Mutations in a helical minibinder against a bacterial leucine rich repeat variant

The starting design was an 87-residue helical minibinder that lay along its target, a bacterial leucine rich repeat variant, mainly through its third and fourth helices. All structures and binding outcomes described here were computed, and none was tested by experiment.

Target sequence: MIGSADEFVRLRTSDEPDEYRRAAMDEAPESVWLEVVQAYPEMRRWVAHNKTVPMSVLNLLAADQDEDVRIAVAQKGKLTADLFSQLSRDPSPTVRQRIASNAKTPTAVRERLASDADESVATEARTRLG

Starting binder sequence: MPFYKLLKILSKEEKIKIFEEKFEKLKELYKEAEKSGKLSEEAEEIFFELSDILNKNPDLYFSFMEAADDDNPIEIMEDVLEKLKKQ

Structure prediction before any mutation:
């Protein structure tokens, strides 16, 4: 278990595979994740990357101002229907494209994305429906 | 020398070639796992070695690591390789 935001940052930035794999795989208290999000904006995408991160934290990150953070959330296979819907309507076509390509995206959401104004998004959605 | 330390001295082209070679072996091991119902220790080691190649590319690393939990992991890993080659 990761016990502090400083520990998470150390693990994630380590050159040792045993350590950065822990950053991807280990649990932490929700308060630790929130501390990382607050204190280390550059690490927010890596918080989303963690396999155990709580849905409450993913909801927060899905509204992040940084497109790269929202892209990281959009790549998760364990999203709620509400998050799939929210991210499928994201102002960034890159975020929407990631939802269109996500293997777990509900069919109804992907069908709507097949008519997306952005050609890349619509093409990806149609390919996945296909 | 541990594999991840070797990666620090390899060119991008050498890393891609090693990824391709190891990925071919991983695909064979996944086919064996379909029959046995269990992914071998060798397959897990190769999976993490491939992830080490991707560690400094957050988007590809994340996609690759998510593949382990997918119903169709090889398809996702193939997409990651194709994206790696285009960078």
């Amino acid at each position: 278990m990761i016990g502090s935001a400083d520990e998470f940052v150390r693990l994630r930035t380590s050159d040792e595979p045993d350590e950065y794999r822990r950053a991807a795989m280990d649990e932490a208290p929700e308060s630790v994740w929130l501390e990382v999000v607050q204190a280390y904006p550059e690490m927010r995408r890596w918080v989303a990357h963690n396999k155990t991160v709580p849905m409450s934290v993913l909801n927060l990150l899905a509204a992040d101002q940084d497109e790269d953070v929202r892209i990281a959330v959009a790549q998760k296979g364990k999203l709620t229907a509400d998050l799939f819907s929210q991210l499928s309507r994201d102002p960034s076509p890159t975020v929407r494209q990631r939802i269109a390509s996500n293997a777990k995206t509900p069919t109804a959401v992907r069908e709507r994305l097949a008519s997306d104004a952005d050609e890349s998004v619509a093409t990806e959605a149609r390919t996945r429906l296909g | 020398m541990p594999f991840y330390k070797l990666l620090k001295i390899l060119s991008k082209e050498e890393k891609i070639k090693i990824f391709e070679e190891k990925f071919e072996k991983l695909k064979e091991l996944y086919k064996e796992a379909e029959k046995s119902g269990k992914l071998s220790e060798e397959a897990e080691e190769i999976f993490f070695e491939l992830s080490d190649i991707l560690n400094k590319n957050p988007d590809l690393y994340f996609s690759f690591m998510e593949a382990a939990d997918d119903d169709n992991p090889i398809e996702i890993m193939e997409d990651v390789l194709e994206k790696l080659k285009k960078q």

At one end, the binder's Tyr4, Phe48, Asp52 and Asn55 met a target patch formed by Arg12, Glu16, Pro17, Tyr20 and Arg21. Along helix 4, its Pro58, Tyr61, Phe62 and Met65 covered the target surface around Trp46 and His49, while acidic side chains paired with the target's Arg45, Lys51, Lys76 and Lys104. Each round mutated the best design so far, called the parent.

1. The first round put leucine in place of Asp59, a helix 4 residue salt-bridged to the target's Arg45, and proline in place of Asp70, a loop residue grazing the target's Ala103 and Lys104. The variant was a far poorer predicted binder and was discarded. It had no reliable pose. The lost charge pair or a stiffened loop could have been responsible.

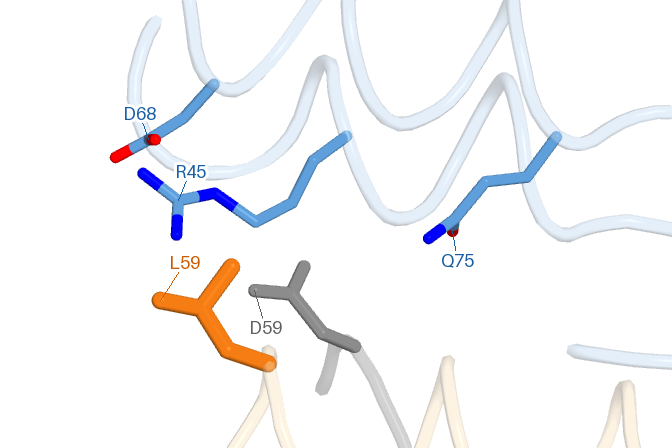
Leucine in place of Asp59 near the target's Arg45, Asp68 and Gln75, with the old side chain gray, the new one orange and target residues blue. Each close-up shows one of several predicted models, with close polar atoms joined by dashes; the text counts only contacts that most of the models share.

2. Four mutations came together: glutamate in place of Lys8, tryptophan in place of Phe48, glutamate in place of Asp52 and asparagine in place of Asp69. On the target, Lys8 had brushed Asp15, Phe48 had rested on Arg21, Asp52 had engaged Pro17, Tyr20 and Arg21, and Asp69 had paired with Lys51. Predicted binding was essentially unchanged, and the parent stayed. Trp48 and Glu52 still met Arg21, but the Tyr20 hydrogen bond disappeared, Glu8 made no lasting contact, and Asn69 traded Lys51 for the target's Gly77 and Ala103. Gains and losses may have cancelled.

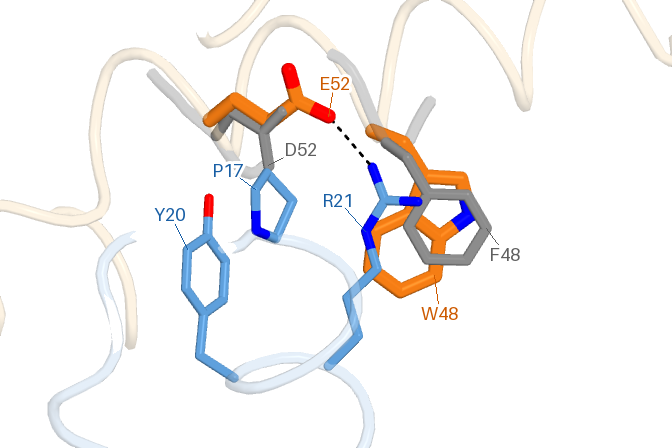
Glutamate in place of Asp52 and tryptophan in place of Phe48, with the target's Pro17, Tyr20 and Arg21.

3. Asparagine was tried alone in place of Asp70, which lay at the fringe of the target's Ala103 and Lys104. The variant scored level with the parent and was not kept. Asn70 only skimmed Ala103, suggesting that charge here mattered little in this pose.

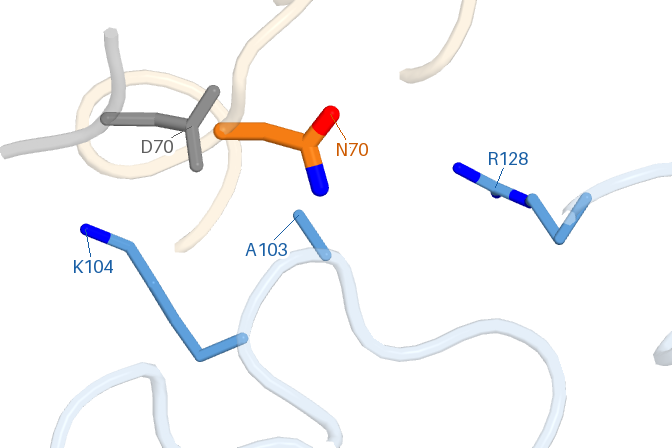
Asparagine in place of Asp70, with the target's Ala103, Lys104 and Arg128.

4. Helix 4 received tryptophan in place of Phe62, which packed against the target's His49, Ala72 and Gln75, and lysine in place of Glu66, which bridged to its Lys51 and Lys76. The result was a large predicted loss, and the parent stood. No dependable pose emerged. The larger ring may have crowded its site, or Lys66 may have been repelled by the target's lysines.

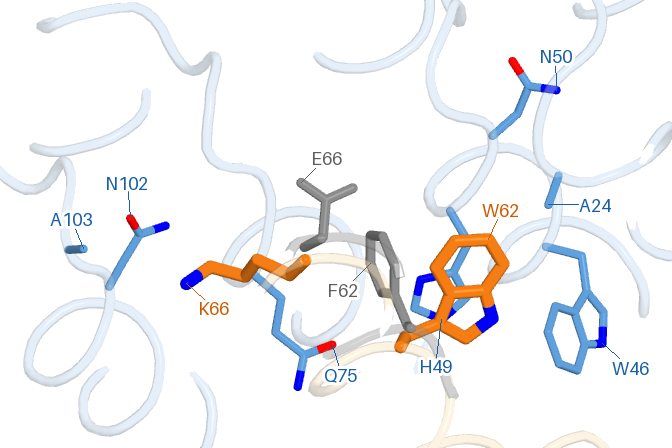
Tryptophan in place of Phe62 and lysine in place of Glu66, with target residues including Trp46, His49, Gln75 and Asn102.

5. Lysine in place of Glu66, again removing the partner of those lysines, was combined with aspartate in place of Asn55, a helix 3 residue that hydrogen-bonded to the target's Arg12 and leaned on its Tyr20. The pair was predicted to impair binding severely and was dropped. The pose was again uncertain. Suspicion fell on the charge reversal shared with round 4, although it was never isolated.

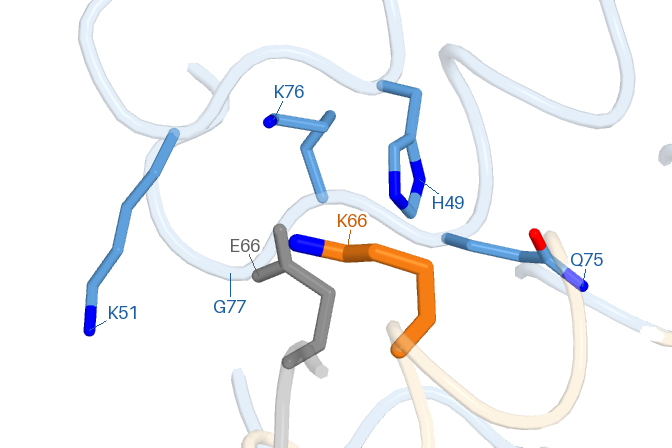
Lysine in place of Glu66, with the target's His49, Lys51, Gln75, Lys76 and Gly77.

6. This round introduced asparagine in place of Ser11, aspartate in place of Ser63, phenylalanine in place of Glu66 and asparagine in place of Asp70. Ser11 had no stable target contact, Ser63 and Asp70 had only glancing ones, and Glu66 held the target's Lys51 and Lys76. The variant was a far better predicted binder and became the parent. In its shifted pose, Phe66 packed against the target's Gln75, Arg98, Ser101 and Asn102, and Asp63 formed a salt bridge with Arg98. Asn70 barely reached the target, and Asn11 remained free. Covering this new patch plausibly outweighed the lost lysine pairs, but no single mutation could be credited from this round.

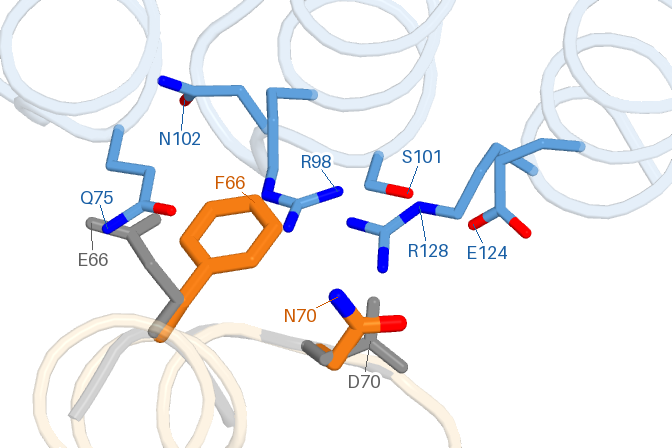
Phenylalanine in place of Glu66 and asparagine in place of Asp70, the old binder overlaid on the new pose, with the target's Gln75, Arg98, Ser101, Asn102, Glu124 and Arg128.

7. Glutamine was put in place of Phe66, the ring lying across the target's Gln75, Arg98, Ser101 and Asn102. Predicted binding fell far below that of the parent, which was retained. Of those partners, Gln66 kept only Gln75. The patch, though polar, apparently favored a broad, flat side chain, which suggested that Phe66 had contributed much to round 6.

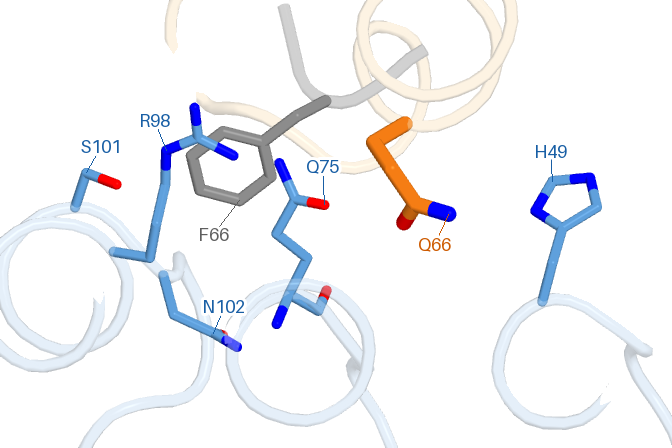
Glutamine in place of Phe66, with the target's His49, Gln75, Arg98, Ser101 and Asn102.

8. In helix 5, valine went in place of Ile74, which had no persistent contact with the target. The prediction hardly moved, and the parent remained. Val74 also stayed off the interface, where losing one methyl group seemed harmless.

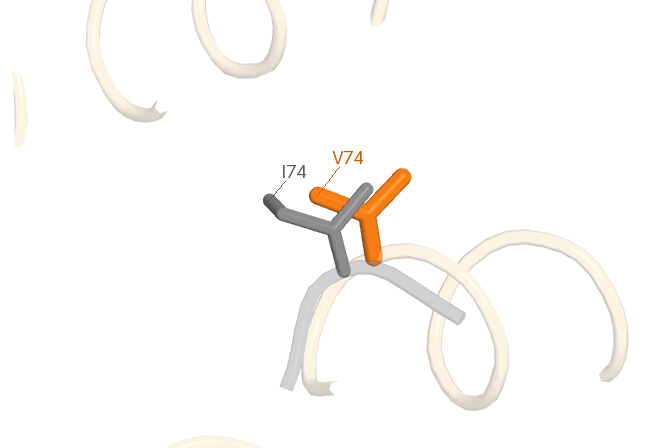
Valine in place of Ile74, with no target residue near enough to be drawn.

9. Isoleucine was introduced in place of Asn57, a loop residue just before helix 4 that did not steadily touch the target. This gave a predicted gain and a new parent. Ile57 made no lasting contact either, but the binder's Asp63 now hydrogen-bonded to the target's Gln75, and its Asn70 to Arg128 and the Ser101 backbone, while a few other contacts lapsed. The effect was probably indirect, perhaps through the seating of helix 4.

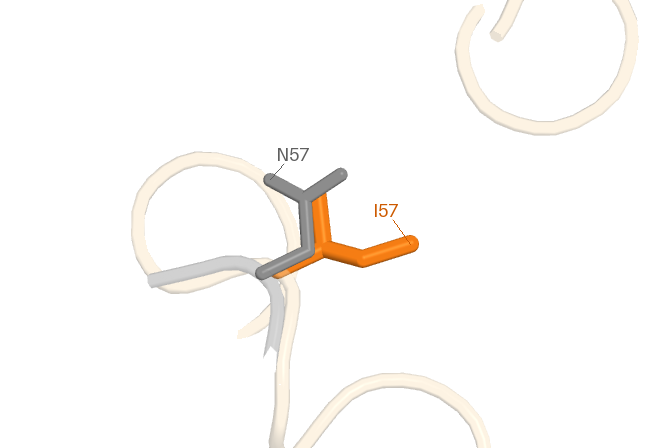
Isoleucine in place of Asn57, with no target residue close enough to appear.

10. The same loop took tyrosine in place of Lys56, which formed a salt bridge with the target's Asp15. The variant was a poorer predicted binder and was set aside. Tyr56 still hydrogen-bonded to Asp15, but a neutral hydroxyl was presumably a weaker partner for the carboxylate than a positive charge.

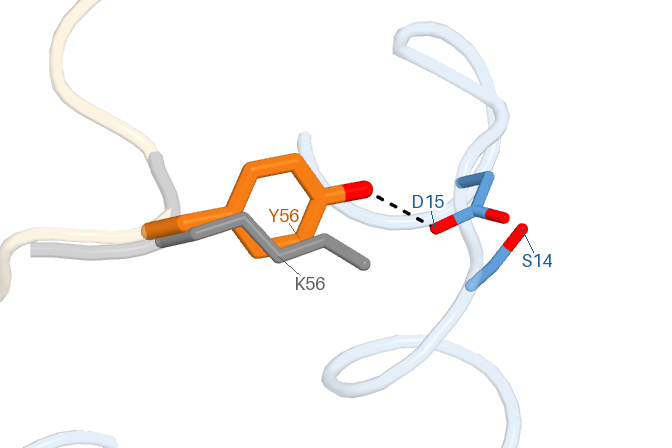
Tyrosine in place of Lys56, with the target's Ser14 and Asp15.

11. At the start of helix 4, glutamine stood in place of Pro58, which had rested on the target's Trp46. A large predicted loss followed, so proline was kept. Gln58 both packed on Trp46 and hydrogen-bonded to it, so the local contacts did not explain the loss. Proline's rigid ring may have fixed the start of the helix while fitting snugly against the indole.

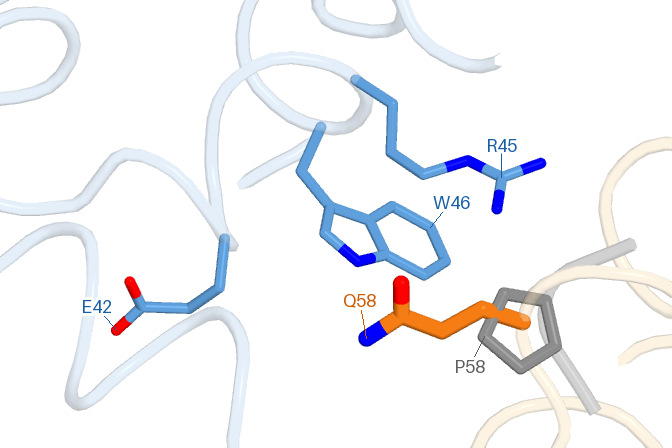
Glutamine in place of Pro58, with the target's Glu42, Arg45 and Trp46.

12. Helix 1 received phenylalanine in place of Tyr4, which packed on the target's Glu16 and Pro17 and hydrogen-bonded to Glu16. The mutation was predicted to impair binding and was not adopted. Phe4 kept only Pro17, and the distant hydrogen bonds gained in round 9 vanished. The hydroxyl therefore appeared to anchor this end of the binder.

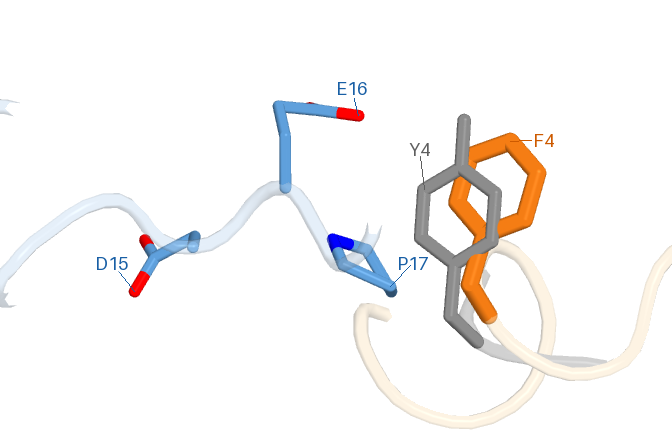
Phenylalanine in place of Tyr4, with the target's Asp15, Glu16 and Pro17.

13. Tyrosine in place of Met65, a helix 4 residue then touching the target's His49, was paired with valine in place of Ile74, away from the interface. The variant scored above the parent in predicted binding and replaced it. Tyr65 packed on His49, Val74 stayed clear, and the binder's Lys8 lost a salt bridge to the target's Glu16. Since valine alone had been neutral in an earlier parent, tyrosine was the likelier cause, perhaps through better ring-to-ring packing.

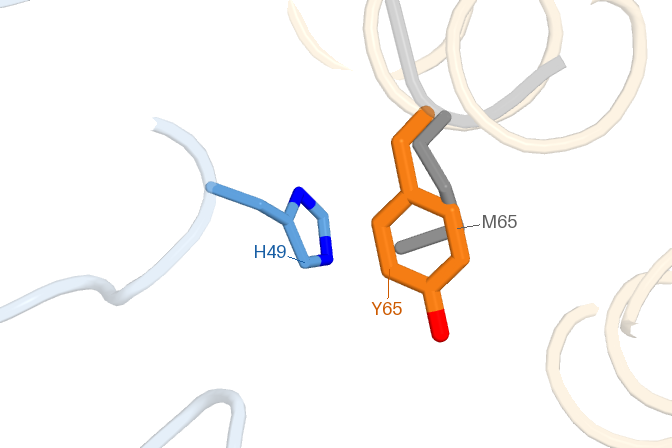
Tyrosine in place of Met65, with the target's His49.

14. Histidine was tried in place of Phe62, which now sat among the target's Arg45, Trp46, His49 and Ala72. The variant was a much poorer predicted binder and was rejected. His62 kept the first three contacts but lost Ala72. A smaller, more polar ring probably filled this site less well.

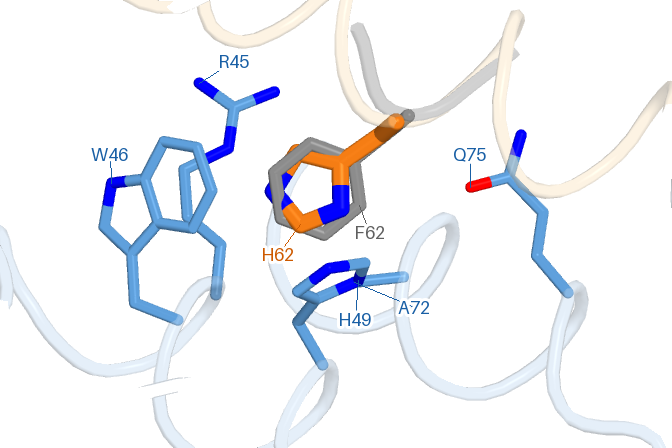
Histidine in place of Phe62, with the target's Arg45, Trp46, His49, Ala72 and Gln75.

15. Serine went in place of Asp69, at the end of helix 4, and glutamate in place of Ile76, in helix 5. The former residue had grazed the target's Lys51 and Ala103, the latter its Ser101 and Arg128. Neither a gain nor a loss was predicted, and the parent continued. Ser69 stayed marginal, while Glu76 paired with Arg128 and the binder's Asn70 lost its bond to that arginine. One partner may simply have displaced another.

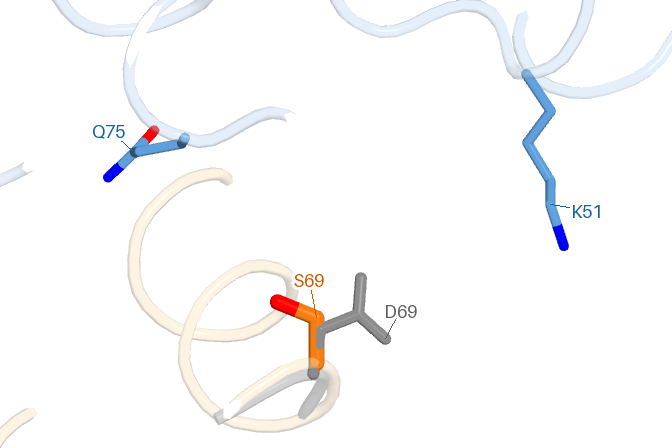
Serine in place of Asp69, with the target's Lys51 and Gln75.

16. Glutamate was put in place of Asn70, which hydrogen-bonded to the target's Arg128 and Ser101 backbone. This was predicted to impair binding greatly, and the parent was kept. Glu70 formed a salt bridge with Arg128 and bonded to the target's Ala103 backbone, but the binder's Phe66 left Arg98 and Ser101, and its Phe62 left Ala72. The longer side chain apparently gained its charge pair by unseating both rings.

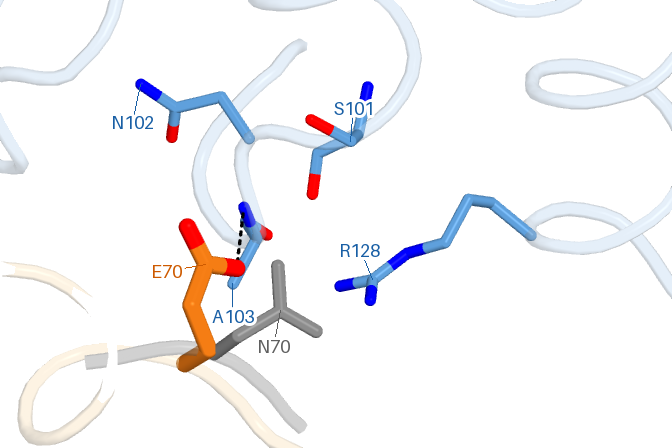
Glutamate in place of Asn70, with the target's Ser101, Asn102, Ala103 and Arg128.

The best design was the product of round 13, a far better predicted binder than the start, with a confidently modeled interface. It carried Asn11, Ile57, Asp63, Tyr65, Phe66, Asn70 and Val74 from rounds 6, 9 and 13.

Final binder sequence: MPFYKLLKILNKEEKIKIFEEKFEKLKELYKEAEKSGKLSEEAEEIFFELSDILNKIPDLYFDFYFAADNDNPVEIMEDVLEKLKKQ

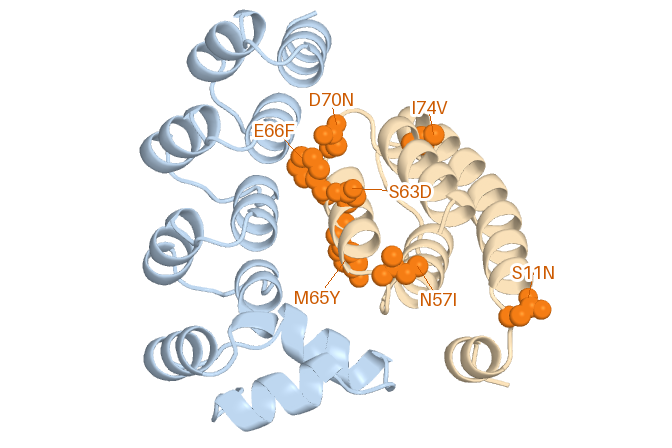
The whole final complex, with the target pale blue, the binder pale orange and side chains that differ from the start as orange spheres.

The predictions favored a helix presenting rings to this target: the binder's Pro58 on Trp46, Tyr61 on Trp46 and His49, Phe62 reaching Ala72, Tyr65 on His49, and Phe66 across Gln75, Arg98, Ser101 and Asn102. Around these, they favored matched polar partners, with the binder's Tyr4 hydroxyl on Glu16, a positive Lys56 on Asp15 and a short, neutral Asn70 on Ser101 and Arg128. The binder's Asp52, Asn55, Asp59 and Asp63 met the target's Tyr20, Arg12, Arg45 and Arg98 respectively, though none was tested alone. Isoleucine was preferred to asparagine at binder position 57 despite lying off the interface. The predictions argued against glutamine at 58 or 66, histidine at 62 and, less certainly, lysine at 66. They also disfavored adding a salt bridge at the expense of aromatic packing.